# Exploring mutations in a minibinder against an archaeal DUF531 protein

The target was a DUF531 domain-containing protein from Archaea.

Target sequence: MRGRITIALYNSYDPNKFREPHRRVIARTGDLAMAFGMNLALLGFPIPEDVKTPVEIAEWVAGTTSIGSHGDYFVELAEKGRFNKFPYPSKGFPPQLGEPILTTSKPDEKKRASVNDVAEMVKSGKSILLVFGIGPNGVPKDVAAIPKYHMDVTNGGGFSLETCTALGAVCGALSSKLDQ

Starting binder sequence: MSESEKLELKLLKEFKKEAIEVAKEYMKEKKKGNLKKAEKIMKEFISKHSLLFMQKTDEEVKKIFDEQVEEAPEEDREDVKEALEDFRKFIFNN

In silico complex, binder last:
């Protein structure tokens, strides 16, 4: 049986105010998580203290933007128990979410894992956490150093992809390998 | 025991405290034809225990749920089994 796959969005954007870039990436990632049978974790997102449960968070996000049916998918993800928020991972990623793998176009070469390497981990029953940064500066160096593995979906192509583009590429590439 | 194993046991313990009772409440409403209320009971329970379910495969959840069926009073086992099968299908079906 395959391991679980969690998409982790690391907030390297505004840490204090929930803004349109947060809403857009969550909505689009929710679509991908639903479509590919993955979980979604929000790391360090500035969610109001009075919005506590996963479904409440999803409804709050869906209600603060005109994203139509994309908001419905995100609420459904939360209802299925496949979504939650977490604090910034300053001392490490939540261990219940699996092995953290940094997605980056600039991997540390001694940590490089191909999409195929990652798919083989999942096929072997290992759960993984795919970490994406959501801001112009990406994931800070001290956080980027925590994962044992770095995965470059472009395989050395050398281009830094916009977050939602990278999400689609990674989910598609990984899903294709898992079907083989 | 690792910290990860301690967290898993805590999450499982919290799930087990209410799983049988919630399954019975779900089936009570389902049998009455109160399908929206039954669905709400299921969704609230699944969302409440999301940290347990996020780390588990379908097969692992099935094993956990089968254990709860066996622990249920004999008169409730068929209802608890049906409820937990509905819950598992909801968690893992797209």
């Amino acid at each position: 049986m395959r391991g679980r796959i969690t998409i982790a969005l690391y907030n390297s954007y505004d840490p204090n105010k929930f803004r349109e870039p947060h809403r857009r990436v969550i909505a689009r990632t929710g679509d991908l998580a639903m479509a590919f049978g993955m979980n979604l974790a929000l790391l360090g997102f500035p969610i109001p203290e009075d919005v506590k449960t996963p479904v409440e968070i999803a409804e709050w996000v869906a209600g603060t933007t005109s994203i139509g049916s994309h908001g419905d998918y995100f609420v459904e993800l939360a209802e299925k128990g496949r979504f939650n928020k977490f604090p910034y991972p300053s001392k490490g990623f939540p261990p219940q979410l699996g092995e953290p793998i940094l997605t980056t176009s600039k991997p540390d070469e001694k940590k490089r894992a191909s999409v195929n390497d990652v798919a083989e981990m999942v096929k072997s029953g290992k759960s993984i956490l795919l970490v994406f940064g959501i801001g112009p500066n990406g994931v800070p160096k001290d956080v980027a150093a925590i994962p044992k593995y770095h995965m470059d979906v472009t395989n050395g192509g050398g281009f830094s992809l916009e977050t939602c583009t990278a999400l689609g590429a990674v989910c598609g590439a990984l899903s294709s390998k898992l079907d083989q | 025991m690792s910290e990860s194993e301690k967290l898993e046991l805590k999450l499982l313990k919290e799930f087990k405290k209410e799983a049988i009772e919630v399954a019975k409440e779900y089936m009570k409403e389902k049998k009455k034809g109160n399908l929206k209320k039954a669905e709400k009971i299921m969704k609230e329970f699944i969302s409440k225990h999301s940290l347990l379910f996020m780390q588990k495969t379908d097969e692992e959840v099935k094993k956990i749920f089968d254990e709860q069926v066996e622990e249920a009073p004999e008169e409730d086992r068929e209802d608890v089994k049906e409820a937990l099968e509905d819950f598992r299908k909801f968690i893992f079906n797209n």

All structures and binding effects described here came from computational prediction, not from measurement.

## Candidate 1: Glu59 to Asp

Predicted binding after the Glu59 to Asp mutation was on par with that of the starting design, which remained the reference, the best design so far. Glu59, in the binder's third helix, had rested against target Met1. Aspartate kept the negative charge on a shorter side chain and made no lasting contact, suggesting that the touch on Met1 contributed little.

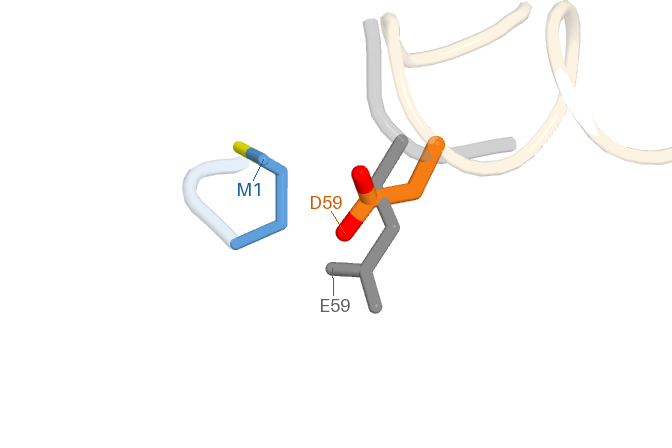
Binder Glu59 to Asp beside target Met1, with the old side chain in gray, the new one in orange and the target in blue. Throughout, dashed lines are the polar contacts of just the one model drawn; the discussion ignores those that don't recur across predictions.

## Candidate 2: Phe90 to Asp

With Phe90 mutated to Asp, the computed affinity for the target fell. In the binder's fourth helix, Phe90 had lain against target Glu79 and Lys80. Aspartate preserved a backbone hydrogen bond to Lys80 and added a salt bridge with it, but gave up the packing. Elsewhere, binder Ser4 met target Pro95, while binder Leu7 left target Gln96. The charge pair apparently could not replace a ring covering the nonpolar stems of charged side chains, and Phe90 was kept.

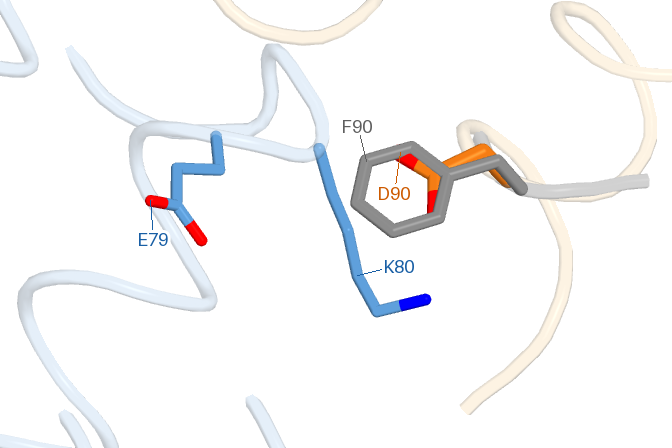
Binder Phe90 to Asp, with target Glu79 and Lys80.

## Candidate 3: Met54 to Asn

Relative to the reference, Met54 to Asn made the modelled interaction far weaker. Met54, in the binder's second helix, had nestled among target Asn39, Arg82 and Phe83, with a backbone hydrogen bond to Asn39. The mutant could not be placed reliably on the target, so its contacts were unknown. A short polar amide was probably a poor substitute for methionine's long, flexible, nonpolar chain. Met54 stayed.

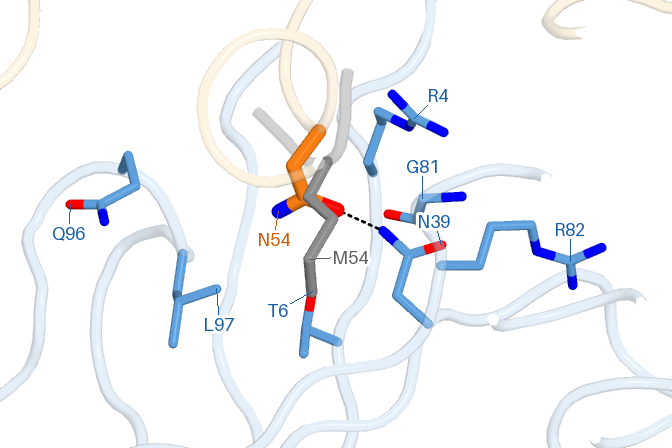
Binder Met54 to Asn among target residues including Asn39, Arg82 and Leu97.

## Candidate 4: Ser47 to Arg

The Ser47 to Arg variant was predicted to bind the target much worse and was discarded. Ser47, in the binder's second helix, had touched target Val55, but with arginine no trustworthy bound arrangement emerged. Arginine's length or positive charge may have been hard to accommodate beside the nonpolar valine, although the result could not distinguish these explanations.

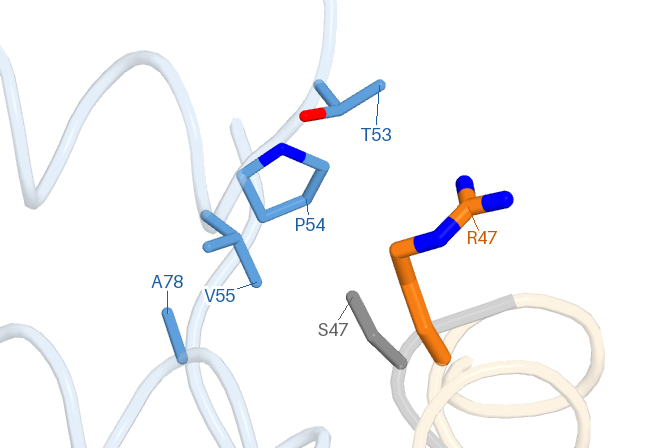
Binder Ser47 to Arg, with target Thr53, Pro54, Val55 and Ala78.

## Candidate 5: Asn93 to Met

With Asn93 to Met in place, predicted binding stayed level, and the reference was unchanged. In the loop at the binder's C-terminus, both residues made a backbone hydrogen bond to target Lys80. A bond from the main chain can survive a considerable change in side-chain chemistry, which plausibly explained the tolerance.

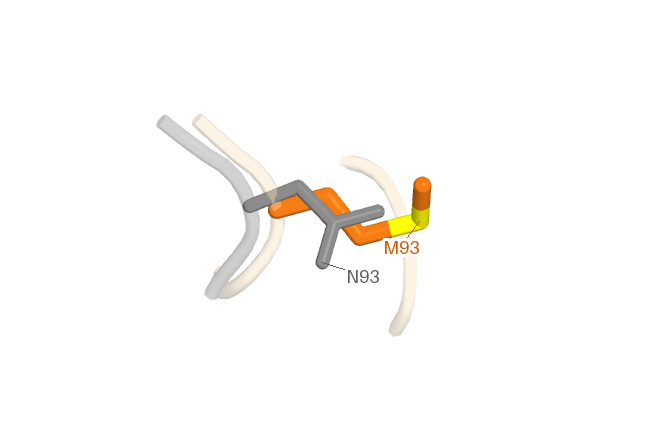
Binder Asn93 to Met, with no target residue near enough to be drawn.

## Candidate 6: Ser47 to Gln

Modelled binding after Ser47 to Gln was better than that of the reference. Glutamine maintained the contact with target Val55 and added hydrogen bonds to that residue's backbone and to target Thr53. Binder Ser4 also settled against target Pro95. The neutral amide seemed to reach partners too distant for serine, without the charge and extra length of arginine. This candidate became the reference.

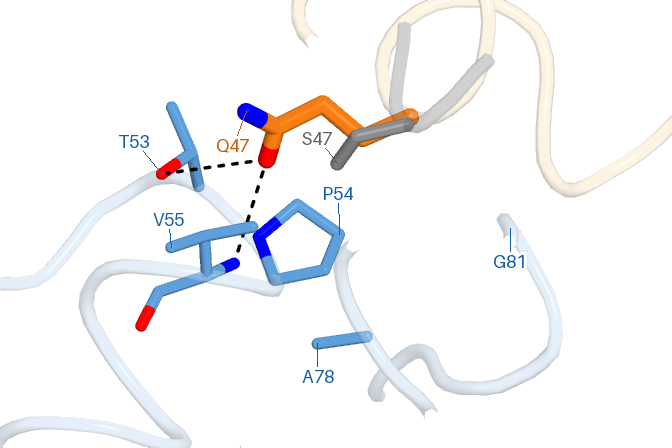
Binder Ser47 to Gln, with target Thr53, Pro54, Val55, Ala78 and Gly81.

## Candidate 7: Lys43 to Asn

With Lys43 mutated to Asn, the expected affinity fell sharply. From the binder's second helix, Lys43 had lain alongside target Glu79 and formed a salt bridge with it. Asparagine still touched Glu79 but offered no complementary charge, and binder Met54 lost its contact with target Phe83. The missing salt bridge was a likely cause, perhaps compounded by that looser packing. Lys43 was retained.

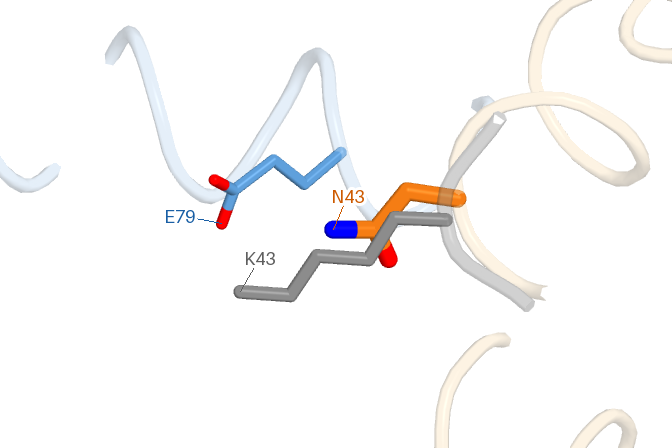
Binder Lys43 to Asn beside target Glu79.

## Candidate 8: Leu51 to Ile

Relative to the reference, Leu51 to Ile made the predicted interaction neither stronger nor weaker. Leucine, in the binder's second helix, had sat against target Asn84 and Phe86. Isoleucine kept these neighbours and also reached target Gln96. Either hydrophobic isomer appeared to suit the patch, and the added contact brought no evident benefit, so the reference kept Leu51.

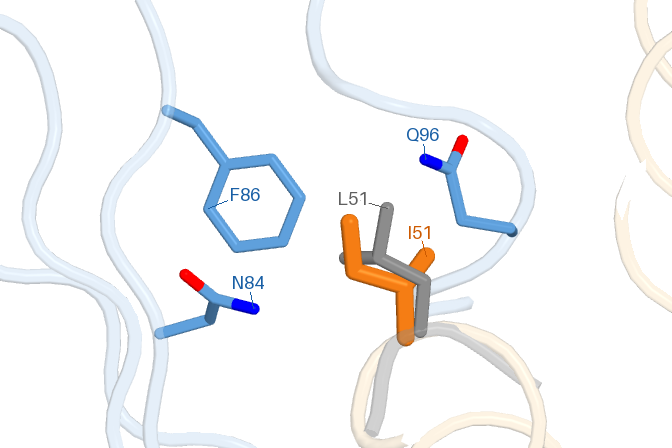
Binder Leu51 to Ile, with target Asn84, Phe86 and Gln96.

## Candidate 9: Leu7 to Glu and Phe92 to Ser

The variant combining Leu7 to Glu and Phe92 to Ser was computed to bind about as well as the reference. Leu7, in the binder's first helix, had contacted target Gln96, and Phe92, in the fourth, target Arg4. Neither replacement engaged the target consistently.

Backbone hydrogen bonds from binder Phe53 to target Arg4 and from binder Asn93 to target Lys80 also disappeared, while Asn93 took over from binder Asn94 in bonding to target Arg82. The lost contacts seemed dispensable, though opposing effects could have cancelled. Neither mutation was carried forward.

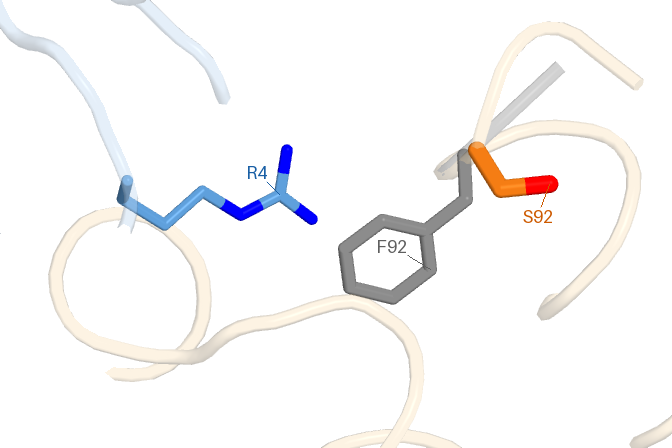
Binder Phe92 to Ser beside target Arg4.

## Candidate 10: Glu18 to Asp and Ser50 to Asn

With Glu18 to Asp and Ser50 to Asn in place, predicted binding rose. Position 18, in the binder's first helix, had no persistent target partner before or after. Ser50, in the second helix, had touched target Gly81 and hydrogen-bonded to target Asn84. Asparagine kept that bond, leaned against Asn84 and added hydrogen bonds to the backbone of target Gly81 and Phe83. Binder Thr57 also gained contact with target Gly3.

An amide can both donate and accept hydrogen bonds, which suits exposed backbone. Asn50 was therefore the likelier contributor, but it was never tested alone. Both mutations entered the reference.

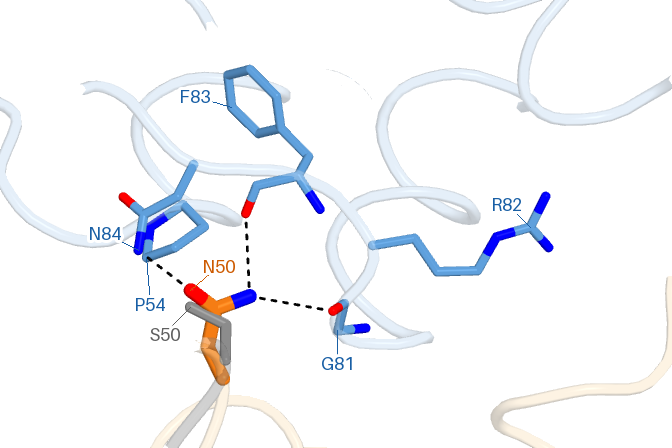
Binder Ser50 to Asn, with target Pro54, Gly81, Arg82, Phe83 and Asn84.

## Candidate 11: Ile46 to Met and Asn93 to Tyr

Computed binding after Ile46 to Met and Asn93 to Tyr was far worse than that of the reference. Ile46, in the binder's second helix, had pressed against target Lys80, whereas methionine only grazed target Glu79. Binder Tyr93 preserved the backbone hydrogen bond to Lys80. The earlier tolerance at position 93 pointed toward the loss of isoleucine's compact, branched packing, but a penalty from the bulky tyrosine could not be excluded. Both mutations were dropped.

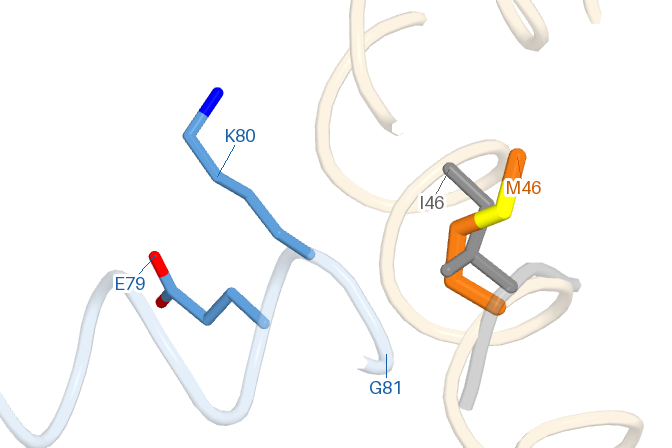
Binder Ile46 to Met, with target Glu79, Lys80 and Gly81.

## Candidate 12: Leu7 to Asn and Lys43 to Thr

With Leu7 to Asn and Lys43 to Thr, the modelled affinity fell, and the reference stood. Binder Asn7 merely brushed target Gln96, where leucine had rested. Binder Thr43 hardly reached target Glu79, and the salt bridge was gone. This agreed with the cost of removing the same charge in candidate 7, although the decline was smaller here and the two mutations' effects could not be separated.

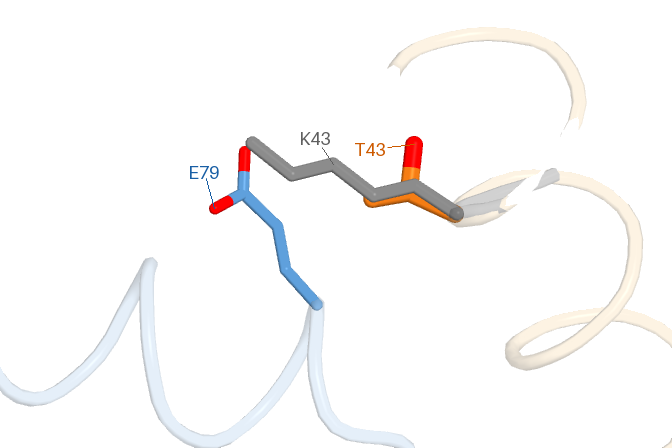
Binder Lys43 to Thr beside target Glu79.

## Candidate 13: Met54 to Asp

Relative to the reference, Met54 to Asp made the predicted interaction much weaker. By this stage, binder Met54 contacted target Leu97 as well as Asn39, Arg82 and Phe83. Aspartate, like asparagine before it, yielded no dependable model of the complex. Since both neutral and charged replacements fared badly, the loss of a long nonpolar side chain was the simplest shared explanation. Met54 was again kept.

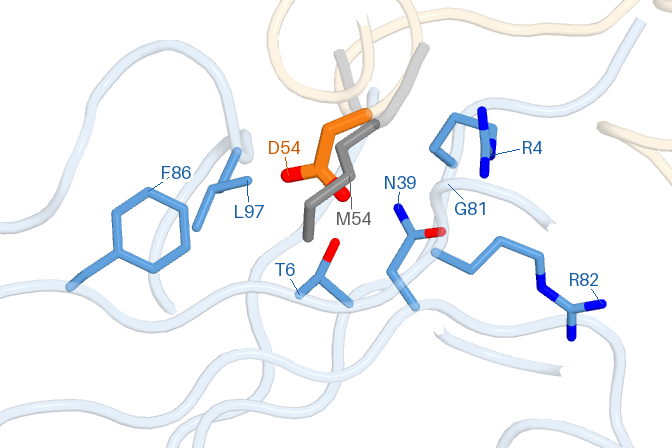
Binder Met54 to Asp, overlaid on the earlier design's pose, with target residues including Asn39, Arg82 and Leu97.

## Candidate 14: Asn93 to Val

The Asn93 to Val variant was expected to bind about as well as the reference and was not adopted. Valine retained the backbone hydrogen bond to target Lys80, and neighbouring binder Asn94 gained a hydrogen bond to the backbone of target Met34, without apparent benefit. As with methionine, position 93 seemed to act mainly through its main chain.

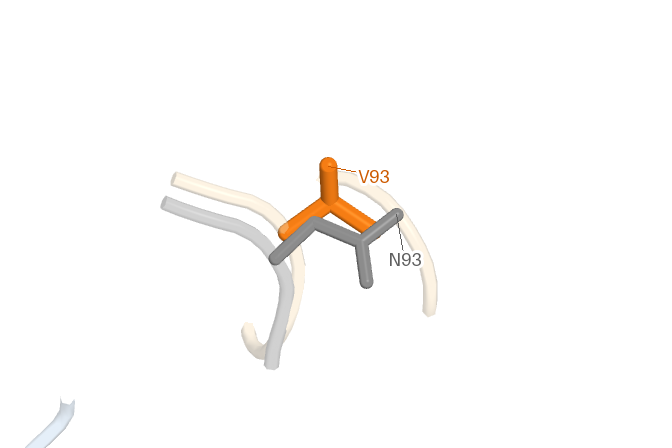
Binder Asn93 to Val, with no target residue within drawing distance.

## Candidate 15: Leu7 to His and Lys56 to Gln

With Leu7 to His and Lys56 to Gln in place, computed binding fell. Binder His7 lay against target Gln96, as leucine had. In the loop between the binder's second and third helices, Gln56 kept lysine's backbone hydrogen bond to target Arg4. The contacts thus explained neither the decline nor which mutation caused it, and both were set aside.

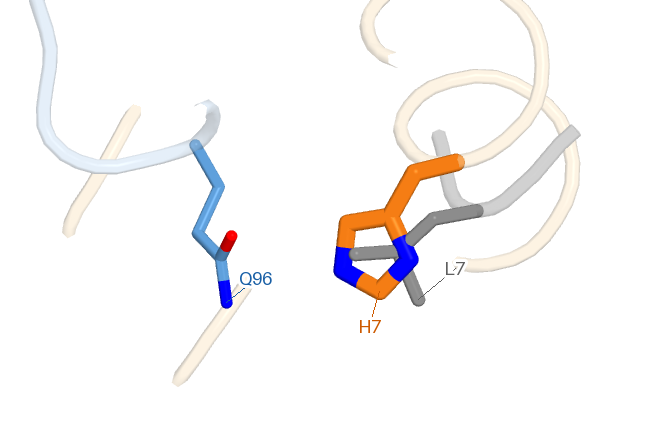
Binder Leu7 to His beside target Gln96.

## Candidate 16: Lys56 to Tyr

Predicted binding after Lys56 to Tyr was better than that of the reference. Tyrosine made the same backbone hydrogen bond to target Arg4 and found no new partner, so the contacts did not account for the gain. An effect on the binder's loop shape or local charge was possible but unproven. The Tyr56 candidate became the reference.

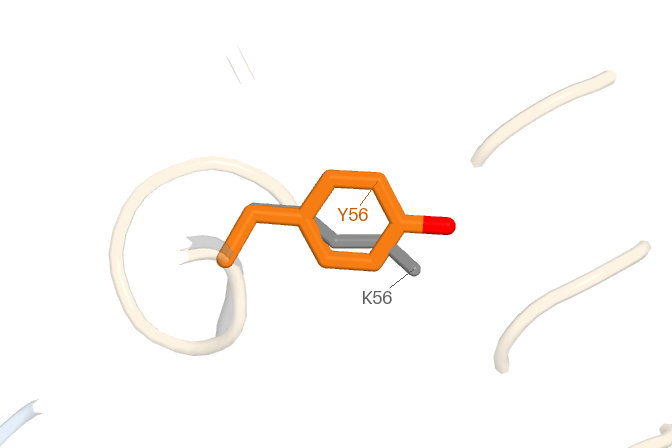
Binder Lys56 to Tyr, with no target residue close enough to appear.

## Candidate 17: Gln47 to Gly

With Gln47 mutated to Gly, the expected affinity fell. In the reference, binder Gln47 lay across target Pro54 and Val55 and hydrogen-bonded to the Val55 backbone, although its earlier bond to target Thr53 was no longer seen. Glycine sustained none of these contacts, and its flexibility may also have loosened the binder's second helix. Gln47 was retained.

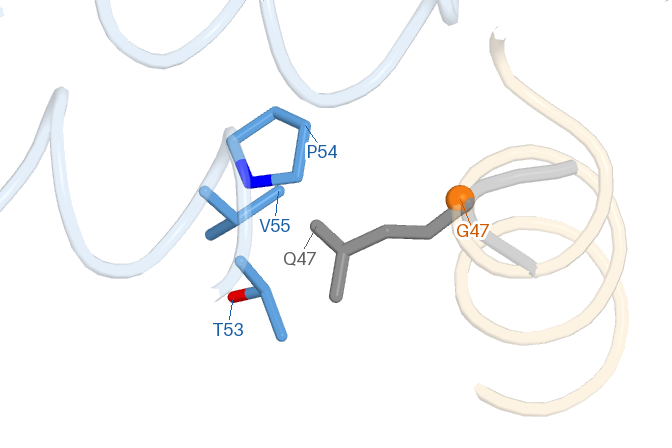
Binder Gln47 to Gly, with target Thr53, Pro54 and Val55.

## The resulting design

The best design was candidate 16, carrying Glu18 to Asp, Ser47 to Gln, Ser50 to Asn and Lys56 to Tyr. It was predicted to bind far better than the starting design, and its interface was modelled with confidence.

Final binder sequence: MSESEKLELKLLKEFKKDAIEVAKEYMKEKKKGNLKKAEKIMKEFIQKHNLLFMQYTDEEVKKIFDEQVEEAPEEDREDVKEALEDFRKFIFNN

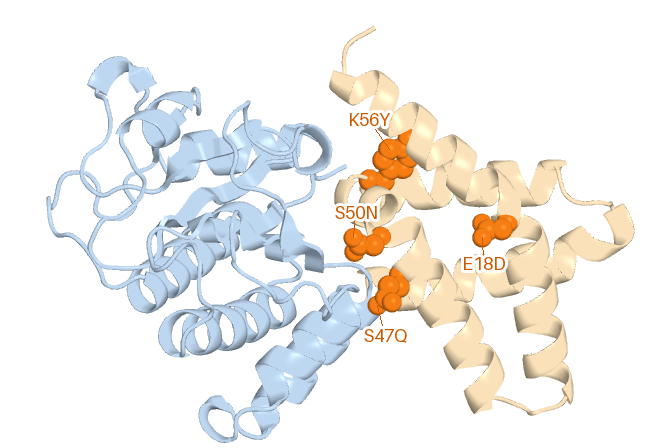
The whole final complex, with the target in pale blue, the binder in pale orange and the side chains that differ from the start as orange spheres.

## What the predictions favored against this target

The binder's second helix carried most of the interface. The predictions favored a long nonpolar methionine at position 54, against target Asn39, Arg82, Phe83 and Leu97, and a positive lysine at 43, opposite target Glu79. They also favored neutral amides that reached the target's backbone: glutamine at 47, by target Val55, and probably asparagine at 50, by target Gly81 and Phe83. Branched isoleucine at 46 seemed to suit target Lys80, though the evidence for both 46 and 50 came from paired mutations. At 51, leucine and isoleucine served about equally beside target Phe86.

Beyond that helix, the predictions favored an aromatic ring at binder position 90, over target Glu79 and Lys80, and tyrosine at 56 for reasons the contacts left open. Binder position 59 tolerated aspartate, and 93 tolerated methionine or valine.

The binder changes to avoid, by these predictions, were short polar residues at 54, loss of the positive charge at 43, arginine or glycine at 47, and trading the ring at 90 for aspartate, even with the salt bridge it offered.